The target is a UspA domain-containing protein from Cnidaria.

Target sequence: MASKGNLNLLCVDGSSHSDRAFEWYSSHYHREGDRIGICTIHEIPYVPMGLYEDGLMLSEAAYPQLLNDSVNKSKEICETFKQRCLDIAKVNPEIYCITAEDSVGNTICKVAKDNNASTIIIGQRGLGAIRRTLLGSVSDYVVHHSHIPTIVVPATQ

Starting nanobody (VHH), numbered sequentially along the chain rather than by an antibody scheme: QVQLVESGGGLVQAGDSLRLSCAASGRTSSTYSMGWFRQALGKEREFVAVIRWSSGSTYYTDSVKGRFTISRDNAKNTVYLQMNSLKPEDTAVYYCARSDYYWDGLIPNPNVYDYWGQGTQVTVSS

Here is the predicted structure of the unmutated complex.
């Protein structure tokens, strides 16, 4: 059932970049009647191929727990931002915990399109060499490929 | 808290049909997917079928494709599993499952489902 109001999709990963994006959104962009979508990207954990001795058996035995821990971590991030939406914006958000198959940016674009998001809000990646966050190269991809208005919140001090 | 209540199980003959129902109650502000798993005696719980609430998209394990149909009734917060051409191999306890999170992967993985029913027994005799 579609709700009334624009859906603003916030892409978060629990980093300081996503915290700033949420704070900016809640302070400056959120309007009464807007819907909030919290989108986190769950990356499937990499399991090294330890095939030399009993490595296959060890990897096979450990993988279900690694996956479960990863799923639970994603839920924790979602619950944190859900509570912030309730406390600050007084909105019960829609929660999207999405497994990235090929590309985090493409996955965000797919979710935004599939759910008719009006706006995507994403933080800019901070300074550093290479960061494995969904907010760096992800924001660049989303701006170029989503065809949905996208707000990139700068990394400011 | 969400509660899931299954019904419709029973004893039938091979080739017969059964329809399972699962009604959700409690606080249900966001339903992203609901579906069915089953567990035969001495075996692990396995994925059967799921429906995504918003899109209506359905997914089935290979062994039931073409025989089982999952559907939903949004007004009743209920999911159904129509099981046709039942085989003795379909004998199991069938569990309703629900996720409050939109997962675009891991559909067969039970760890992404947050709520489970108590199960309903389906027995198919030869």
């Amino acid at each position: 059932m579609a709700s009334k109001g624009n859906l603003n999709l916030l892409c978060v990963d629990g980093s300081s970049h996503s915290d700033r994006a949420f704070e900016w959104y809640s302070s400056h962009y959120h309007r009464e009647g807007d819907r909030i979508g919290i989108c986190t990207i769950h990356e499937i954990p990499y399991v090294p191929m330890g095939l030399y001795e009993d490595g296959l058996m060890l990897s096979e035995a450990a993988y279900p727990q690694l996956l479960n821990d990863s799923v639970n971590k994603s839920k924790e991030i979602c619950e944190t931002f859900k509570q912030r939406c309730l406390d600050i914006a007084k909105v019960n958000p829609e929660i999207y915990c999405i497994t990235a198959e090929d590309s985090v940016g493409n996955t965000i674009c797919k979710v935004a399109k599939d759910n008719n998001a009006s706006t995507i809000i994403i933080g800019q990646r901070g300074l550093g060499a290479i960061r494995r966050t969904l907010l760096g190269s992800v924001s660049d991809y989303v701006v170029h490929h989503s065809h949905i208005p996208t707000i990139v919140v700068p990394a400011t001090q | 808290q969400v509660q899931l209540v299954e019904s419709g199980g029973g004893l039938v003959q091979a080739g017969d049909s059964l329809r399972l129902s699962c009604a959700a109650s409690g606080r249900t502000s966001s339903t992203y997917s609901m579906g069915w798993f089953r567990q035969a005696l001495g075996k692990e719980r396995e994925f059967v079928a799921v429906i995504r609430w918003s899109s209506g998209s359905t997914y089935y394990t290979d062994s039931v494709k073409g025989r089982f149909t999952i559907s939903r009734d949004n007004a009743k917060n209920t999911v159904y599993l129509q099981m046709n051409s039942l085989k003795p191999e379909d004998t199991a306890v069938y569990y309703c499952a629900r996720s409050d999170y939109y997962w675009d992967g891991l559909i067969p993985n039970p760890n992404v489902y947050d709520y489970w029913g108590q199960g309903t027994q389906v027995t198919v005799s030869s």

All structures and binding changes described here were computed predictions, not measurements.

The first round looked at D104S, in the binder's CDR3, and the predicted call was enhanced binding. Asp104 had formed a salt bridge with the target's Lys110. Serine gave that up and settled against a target strand, making a backbone-to-backbone hydrogen bond with Cys97, packing on Ile98 and hydrogen bonding to the backbone of Thr99. The binder's Leu106 also gained a contact with Ile44, in a target loop. The binder's Tyr102 already paired with the same strand, so a small polar side chain probably let that pairing run further, which seemed to be worth more than the charge pair. D104S was carried forward, and this variant became the incumbent.

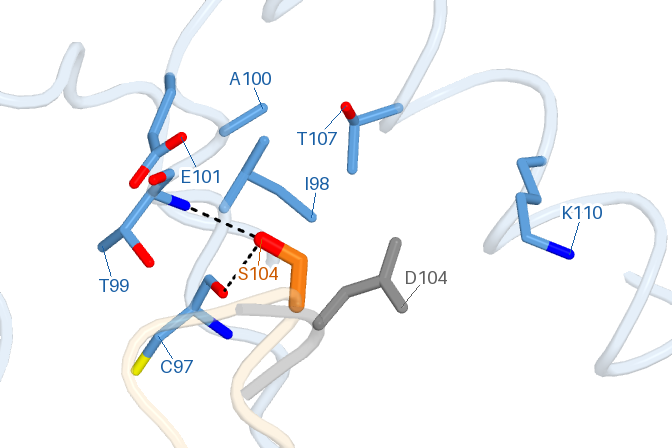
D104S beside target residues Cys97, Ile98, Thr99 and Lys110, with the old side chain in gray, the new one in orange and the target's residues in blue. These views use one predicted model apiece and draw its polar contacts as dashes; some don't hold up in repeat predictions, and the text doesn't count them.

S99T, also in CDR3, was likely an improvement. Neither serine nor threonine at this binder position kept a steady contact with the target, so the contacts did not explain the gain. Threonine's extra methyl group restricts the backbone and might have helped shape the loop, but that is conjecture. The incumbent now carried D104S+S99T.

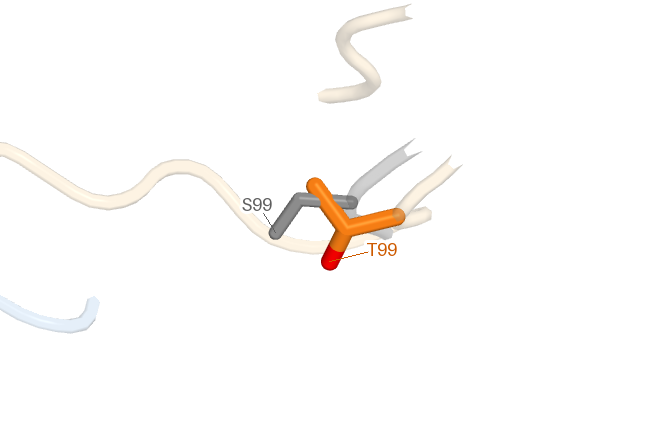
S99T in the binder, with no target residue close enough to be drawn.

The model suggested that Y101L left affinity for the target far lower than before. The binder's Tyr101, in CDR3, had bridged two parts of the target, packing on Ile95 and Cys97 in the strand while hydrogen bonding to Glu79 in the helix. Leucine kept both strand contacts but had no polar group to offer the glutamate. Hydrophobic contact alone was apparently not enough here, although this substitution could not separate the loss of the hydroxyl from the loss of the flat ring that positioned it. Tyr101 stayed.

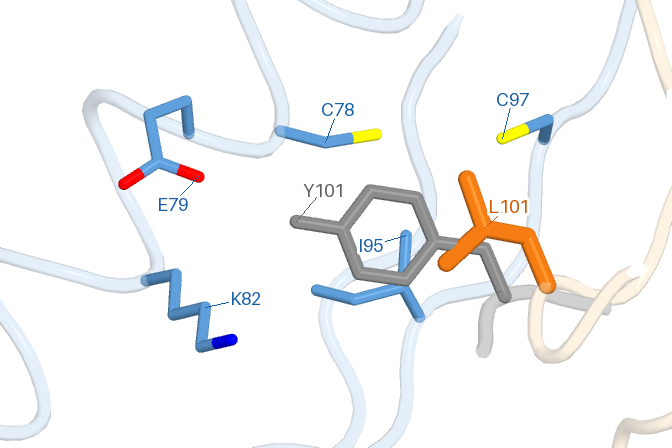
Y101L among target residues Cys78, Glu79, Lys82, Ile95 and Cys97.

Predicted binding strength for the S104G variant was far below the incumbent's. Glycine preserved the main-chain hydrogen bond with the target's Cys97, which needs no side chain, but lost the packing on Ile98 and the bond to the backbone of Thr99. Further away, Thr31 in the binder's CDR1 lost its contacts with the target's Glu94 and Tyr96. The result suggested that serine contributed something of its own, beyond removing the original aspartate, and glycine's flexibility may also have loosened the loop. Ser104 was kept.

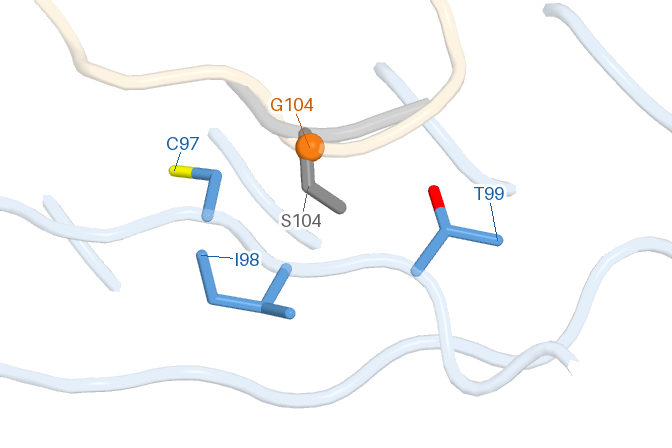
S104G alongside target residues Cys97, Ile98 and Thr99.

In the Y101G variant, modelled recognition of the target was much poorer than in the incumbent. With the side chain gone, the hydrogen bond to the target's Glu79 and the packing on Cys97 disappeared, leaving only a glancing contact with Ile95. The damage spread along the strand: the binder's Thr31 came off Glu94, and its Ser104 lost the bond to the backbone of the target's Thr99. Tyr101 therefore appeared to hold neighbouring parts of the binder in place as well as making its own contacts. The incumbent was unchanged.

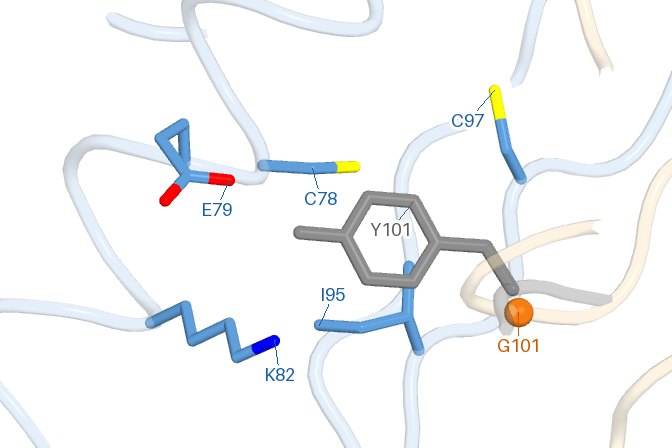
Y101G with target residues Cys78, Glu79, Lys82, Ile95 and Cys97.

For N109L, further along CDR3, the predicted call was better binding. Asn109 had hydrogen bonded to Asn68 on the target helix, whereas leucine packed on the adjacent Leu67. A hydrogen bond near the surface competes with water and often yields little net benefit, while two leucines in contact shield each other's nonpolar surface. That trade plausibly accounted for the gain. N109L was adopted, giving an incumbent with D104S+S99T+N109L.

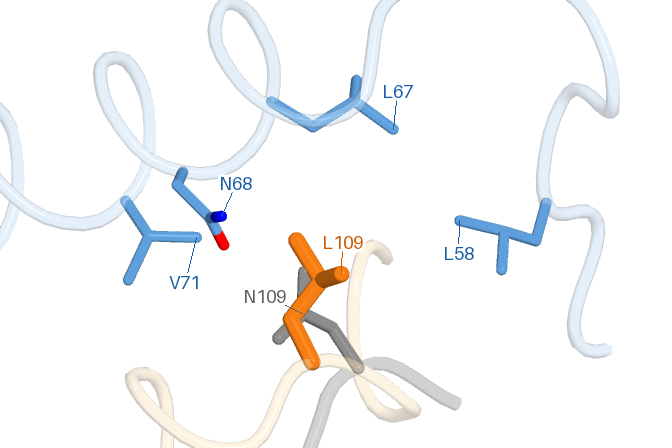
N109L near target residues Leu58, Leu67, Asn68 and Val71.

The next round examined N111E, which was predicted to reduce binding. The binder's Asn111, in CDR3, had fitted closely along the target helix, packing on Asn68 and Val71 and hydrogen bonding to the backbone of Asn68 and to Asn72, while its own backbone bonded to Lys75. Glutamate retained most of this and added packing on Asn72, but lost the bond to the Asn68 backbone. A carboxylate cannot donate a hydrogen bond to a backbone carbonyl as an amide can, and the longer side chain may also have shifted the loop. Consistent with a shift, the binder's Tyr102 lost contact with Ile98 and its Leu106 with Val71. Asn111 was retained.

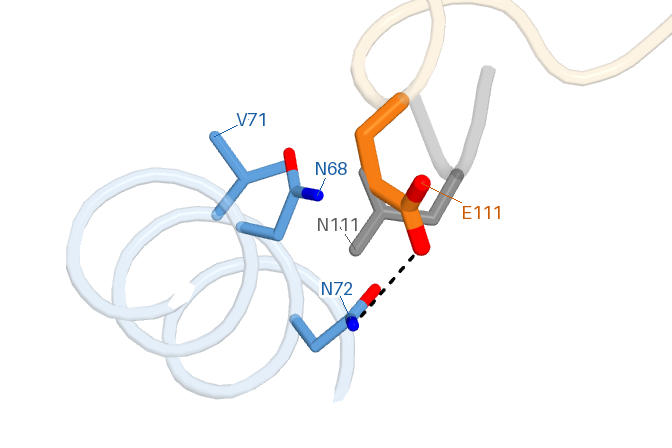
N111E against target residues Asn68, Val71 and Asn72.

S104G, tried again now that the incumbent carried Leu109, was likely a setback. As before, glycine held the backbone bond with the target's Cys97 and gave up the contacts with Ile98 and Thr99. The predicted drop was clear but less severe than the earlier one, and this time no contacts were lost elsewhere. The same local losses in two backgrounds strengthened the case for serine's side chain, and Ser104 remained.

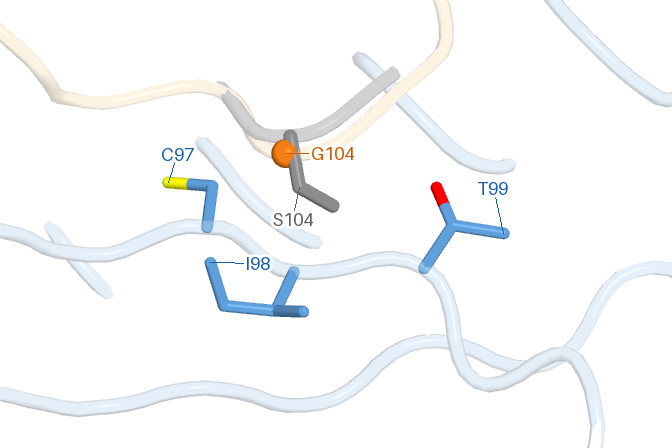
S104G in the Leu109 background, with target residues Cys97, Ile98 and Thr99.

According to the model, Y101P left affinity far lower than the incumbent's. In the incumbent, Tyr101 packed on the target's Cys78, Ile95 and Cys97 and hydrogen bonded to Glu79. The proline variant could not be placed reliably on the target, so no new contacts could be read from it. Proline lacks tyrosine's reach and hydroxyl, and it constrains the backbone immediately before the binder's strand-pairing Tyr102, any of which could have contributed. The substitution was dropped.

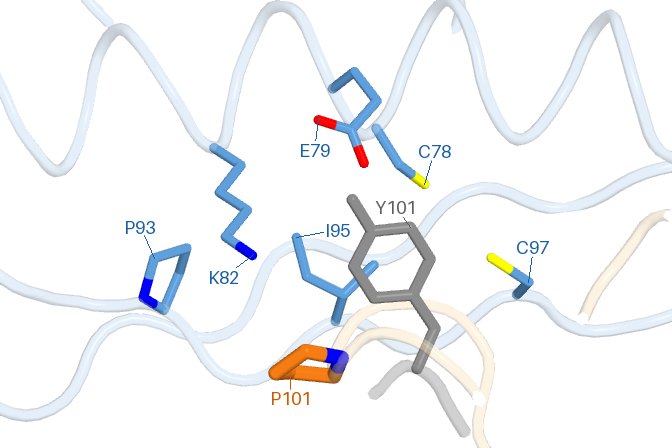
Y101P laid onto the earlier design's pose, with target residues Cys78, Glu79, Lys82, Ile95 and Cys97.

Computed binding strength for the S30L variant seemed about level with the incumbent's. Ser30, in the binder's CDR1, had only grazed the target's Glu94, and leucine only brushed Met1 and Ser3 at the target's N-terminus. This position lay at the rim of the interface, where a larger hydrophobic side chain apparently found nothing firm to rest on. The incumbent kept Ser30.

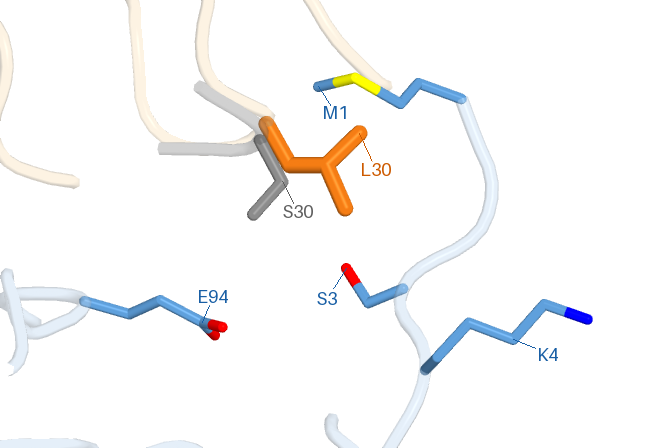
S30L near target residues Met1, Ser3, Lys4 and Glu94.

In the L109Y variant, predicted recognition of the target was poorer than in the incumbent. Leu109 had touched only the target's Leu67. Tyrosine kept that contact, spread onto Asn68 and Val71, and hydrogen bonded to Asn68. However, the binder's Asn111 lost its bond to the backbone of that same Asn68. The larger ring may have intruded on its neighbour's site, so that added contacts came at the price of a more useful one. Both residues at position 109 that bonded to Asn68, asparagine and tyrosine, ranked below leucine, which stayed.

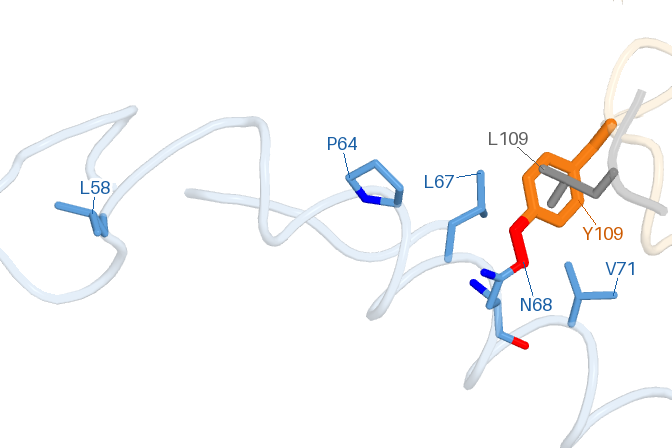
L109Y among target residues Leu58, Pro64, Leu67, Asn68 and Val71.

For N111Q, the predicted call was worse binding. Like glutamate, glutamine packed on the target's Asn68, Val71 and Asn72 and preserved the hydrogen bonds with Asn72 and Lys75, but missed the Asn68 backbone. The binder's Leu106 again lost contact with Val71. Because glutamine is neutral and keeps the amide, charge alone could not explain the two results at this position. The shared extra methylene was the likelier cause, suggesting that asparagine's short reach matched its distance from the helix. The incumbent stood.

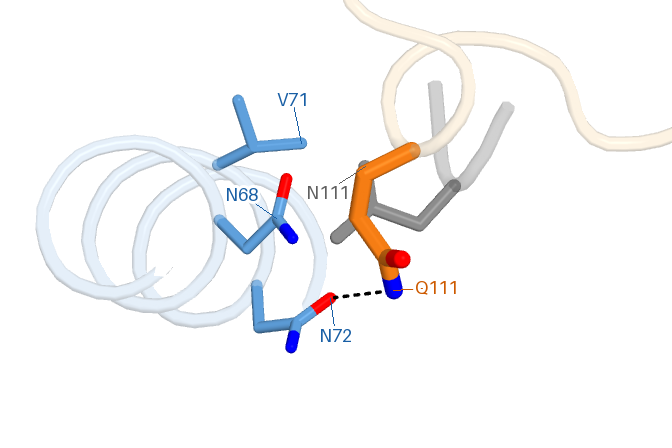
N111Q against target residues Asn68, Val71 and Asn72.

Y59T, in the binder's CDR2, came next and was predicted to do essentially nothing to binding. Neither the tyrosine nor the threonine made a lasting contact with the target. Removing a large aromatic side chain at no apparent cost fitted a position outside the binding surface. With no gain to carry forward, Tyr59 was left in place.

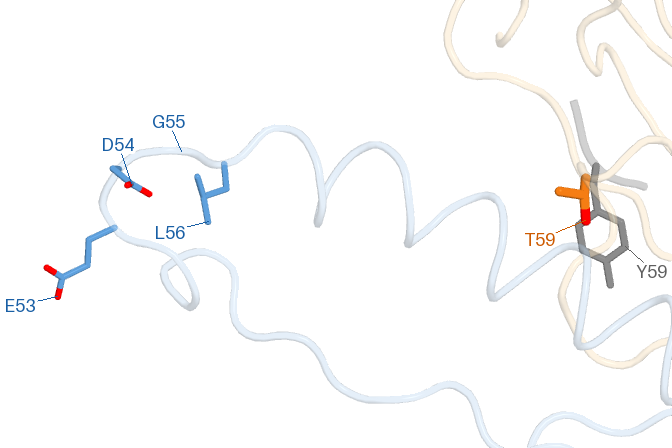
Y59T with target residues Glu53, Asp54, Gly55 and Leu56.

Y101N was likely a major setback. Asparagine can hydrogen bond, but it is much shorter than tyrosine and has no ring to lay against the target's Cys78, Ile95 and Cys97 while reaching Glu79. The model found no dependable binding pose for this variant, so the explanation remained an inference. Taken with leucine, glycine and proline, the result suggested that the site needed size, packing surface and a polar tip together. Tyr101 was again retained.

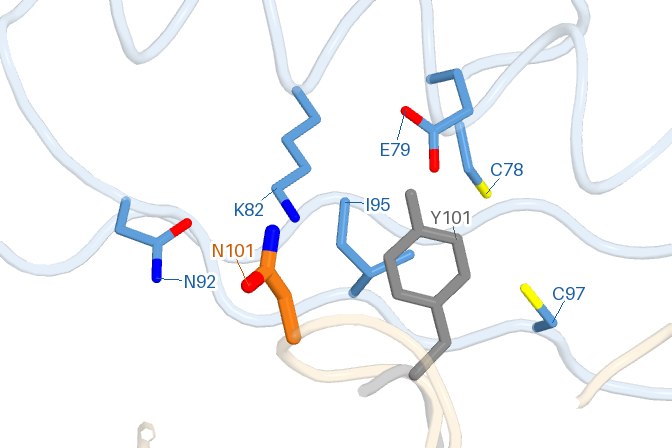
Y101N laid onto the earlier design's pose, with target residues Cys78, Glu79, Lys82, Ile95 and Cys97.

The model indicated that L106I left affinity lower than before. The binder's Leu106, in CDR3, had packed on the target's His42, Ile44 and Val71, where a strand, a loop and the helix come together. Isoleucine made no steady contact with the target, and the binder's Tyr102 also lost its packing on Ile98. The two side chains are isomers of similar hydrophobicity, so shape was the probable cause: isoleucine branches next to the backbone, while leucine carries its fork further out. The incumbent kept Leu106.

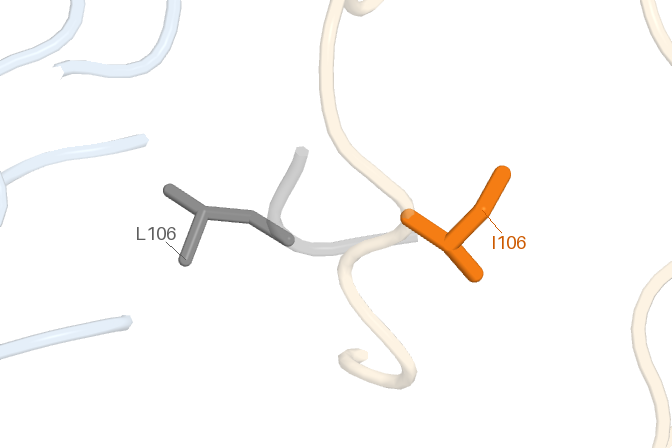
L106I with the old binder laid onto the new pose and no target residue close enough to be drawn.

The best design overall was D104S+S99T+N109L. Its predicted binding was far better than that of the starting nanobody, and its interface was modelled with confidence.

Final sequence: QVQLVESGGGLVQAGDSLRLSCAASGRTSSTYSMGWFRQALGKEREFVAVIRWSSGSTYYTDSVKGRFTISRDNAKNTVYLQMNSLKPEDTAVYYCARTDYYWSGLIPLPNVYDYWGQGTQVTVSS

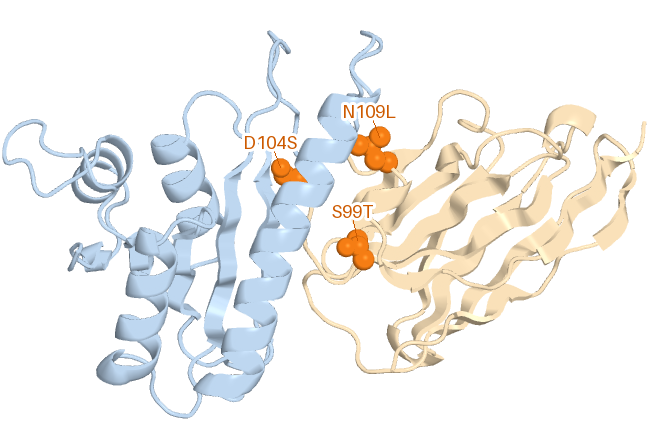
The whole final complex, with the target in pale blue, the binder in pale orange and the side chains that differ from the start as orange spheres.

The predictions favored a binder whose CDR3 gripped both the target strand from Ile95 to Thr99 and the helix from Leu67 to Glu79. Along the strand, they favored tyrosine at binder position 101, to pack between strand and helix and reach Glu79, and a small, hydroxyl-bearing serine at 104, to extend the backbone pairing. Toward the helix, they favored leucine at 106 against His42, Ile44 and Val71, a moderately sized hydrophobe such as leucine at 109 against Leu67, and a short amide at 111 that could bond to the Asn68 backbone. Threonine was preferred at binder position 99 for reasons the contacts did not reveal.

Several other binder residues carried the modelled interface but were never varied. Tyr102 paired with the strand, Trp103 packed on His42, Val71, Ser74, Lys75 and Cys97, Val112 rested on Val71, Asp114 formed a salt bridge with Lys75, and Thr31 touched Tyr96. The substitutions at binder positions 30 and 59 made no appreciable difference. Above all, the predictions argued against replacing Tyr101 with a smaller residue. They also disfavored glycine or aspartate at 104, branching next to the backbone at 106, asparagine or a bulky aromatic at 109, and a longer side chain at 111.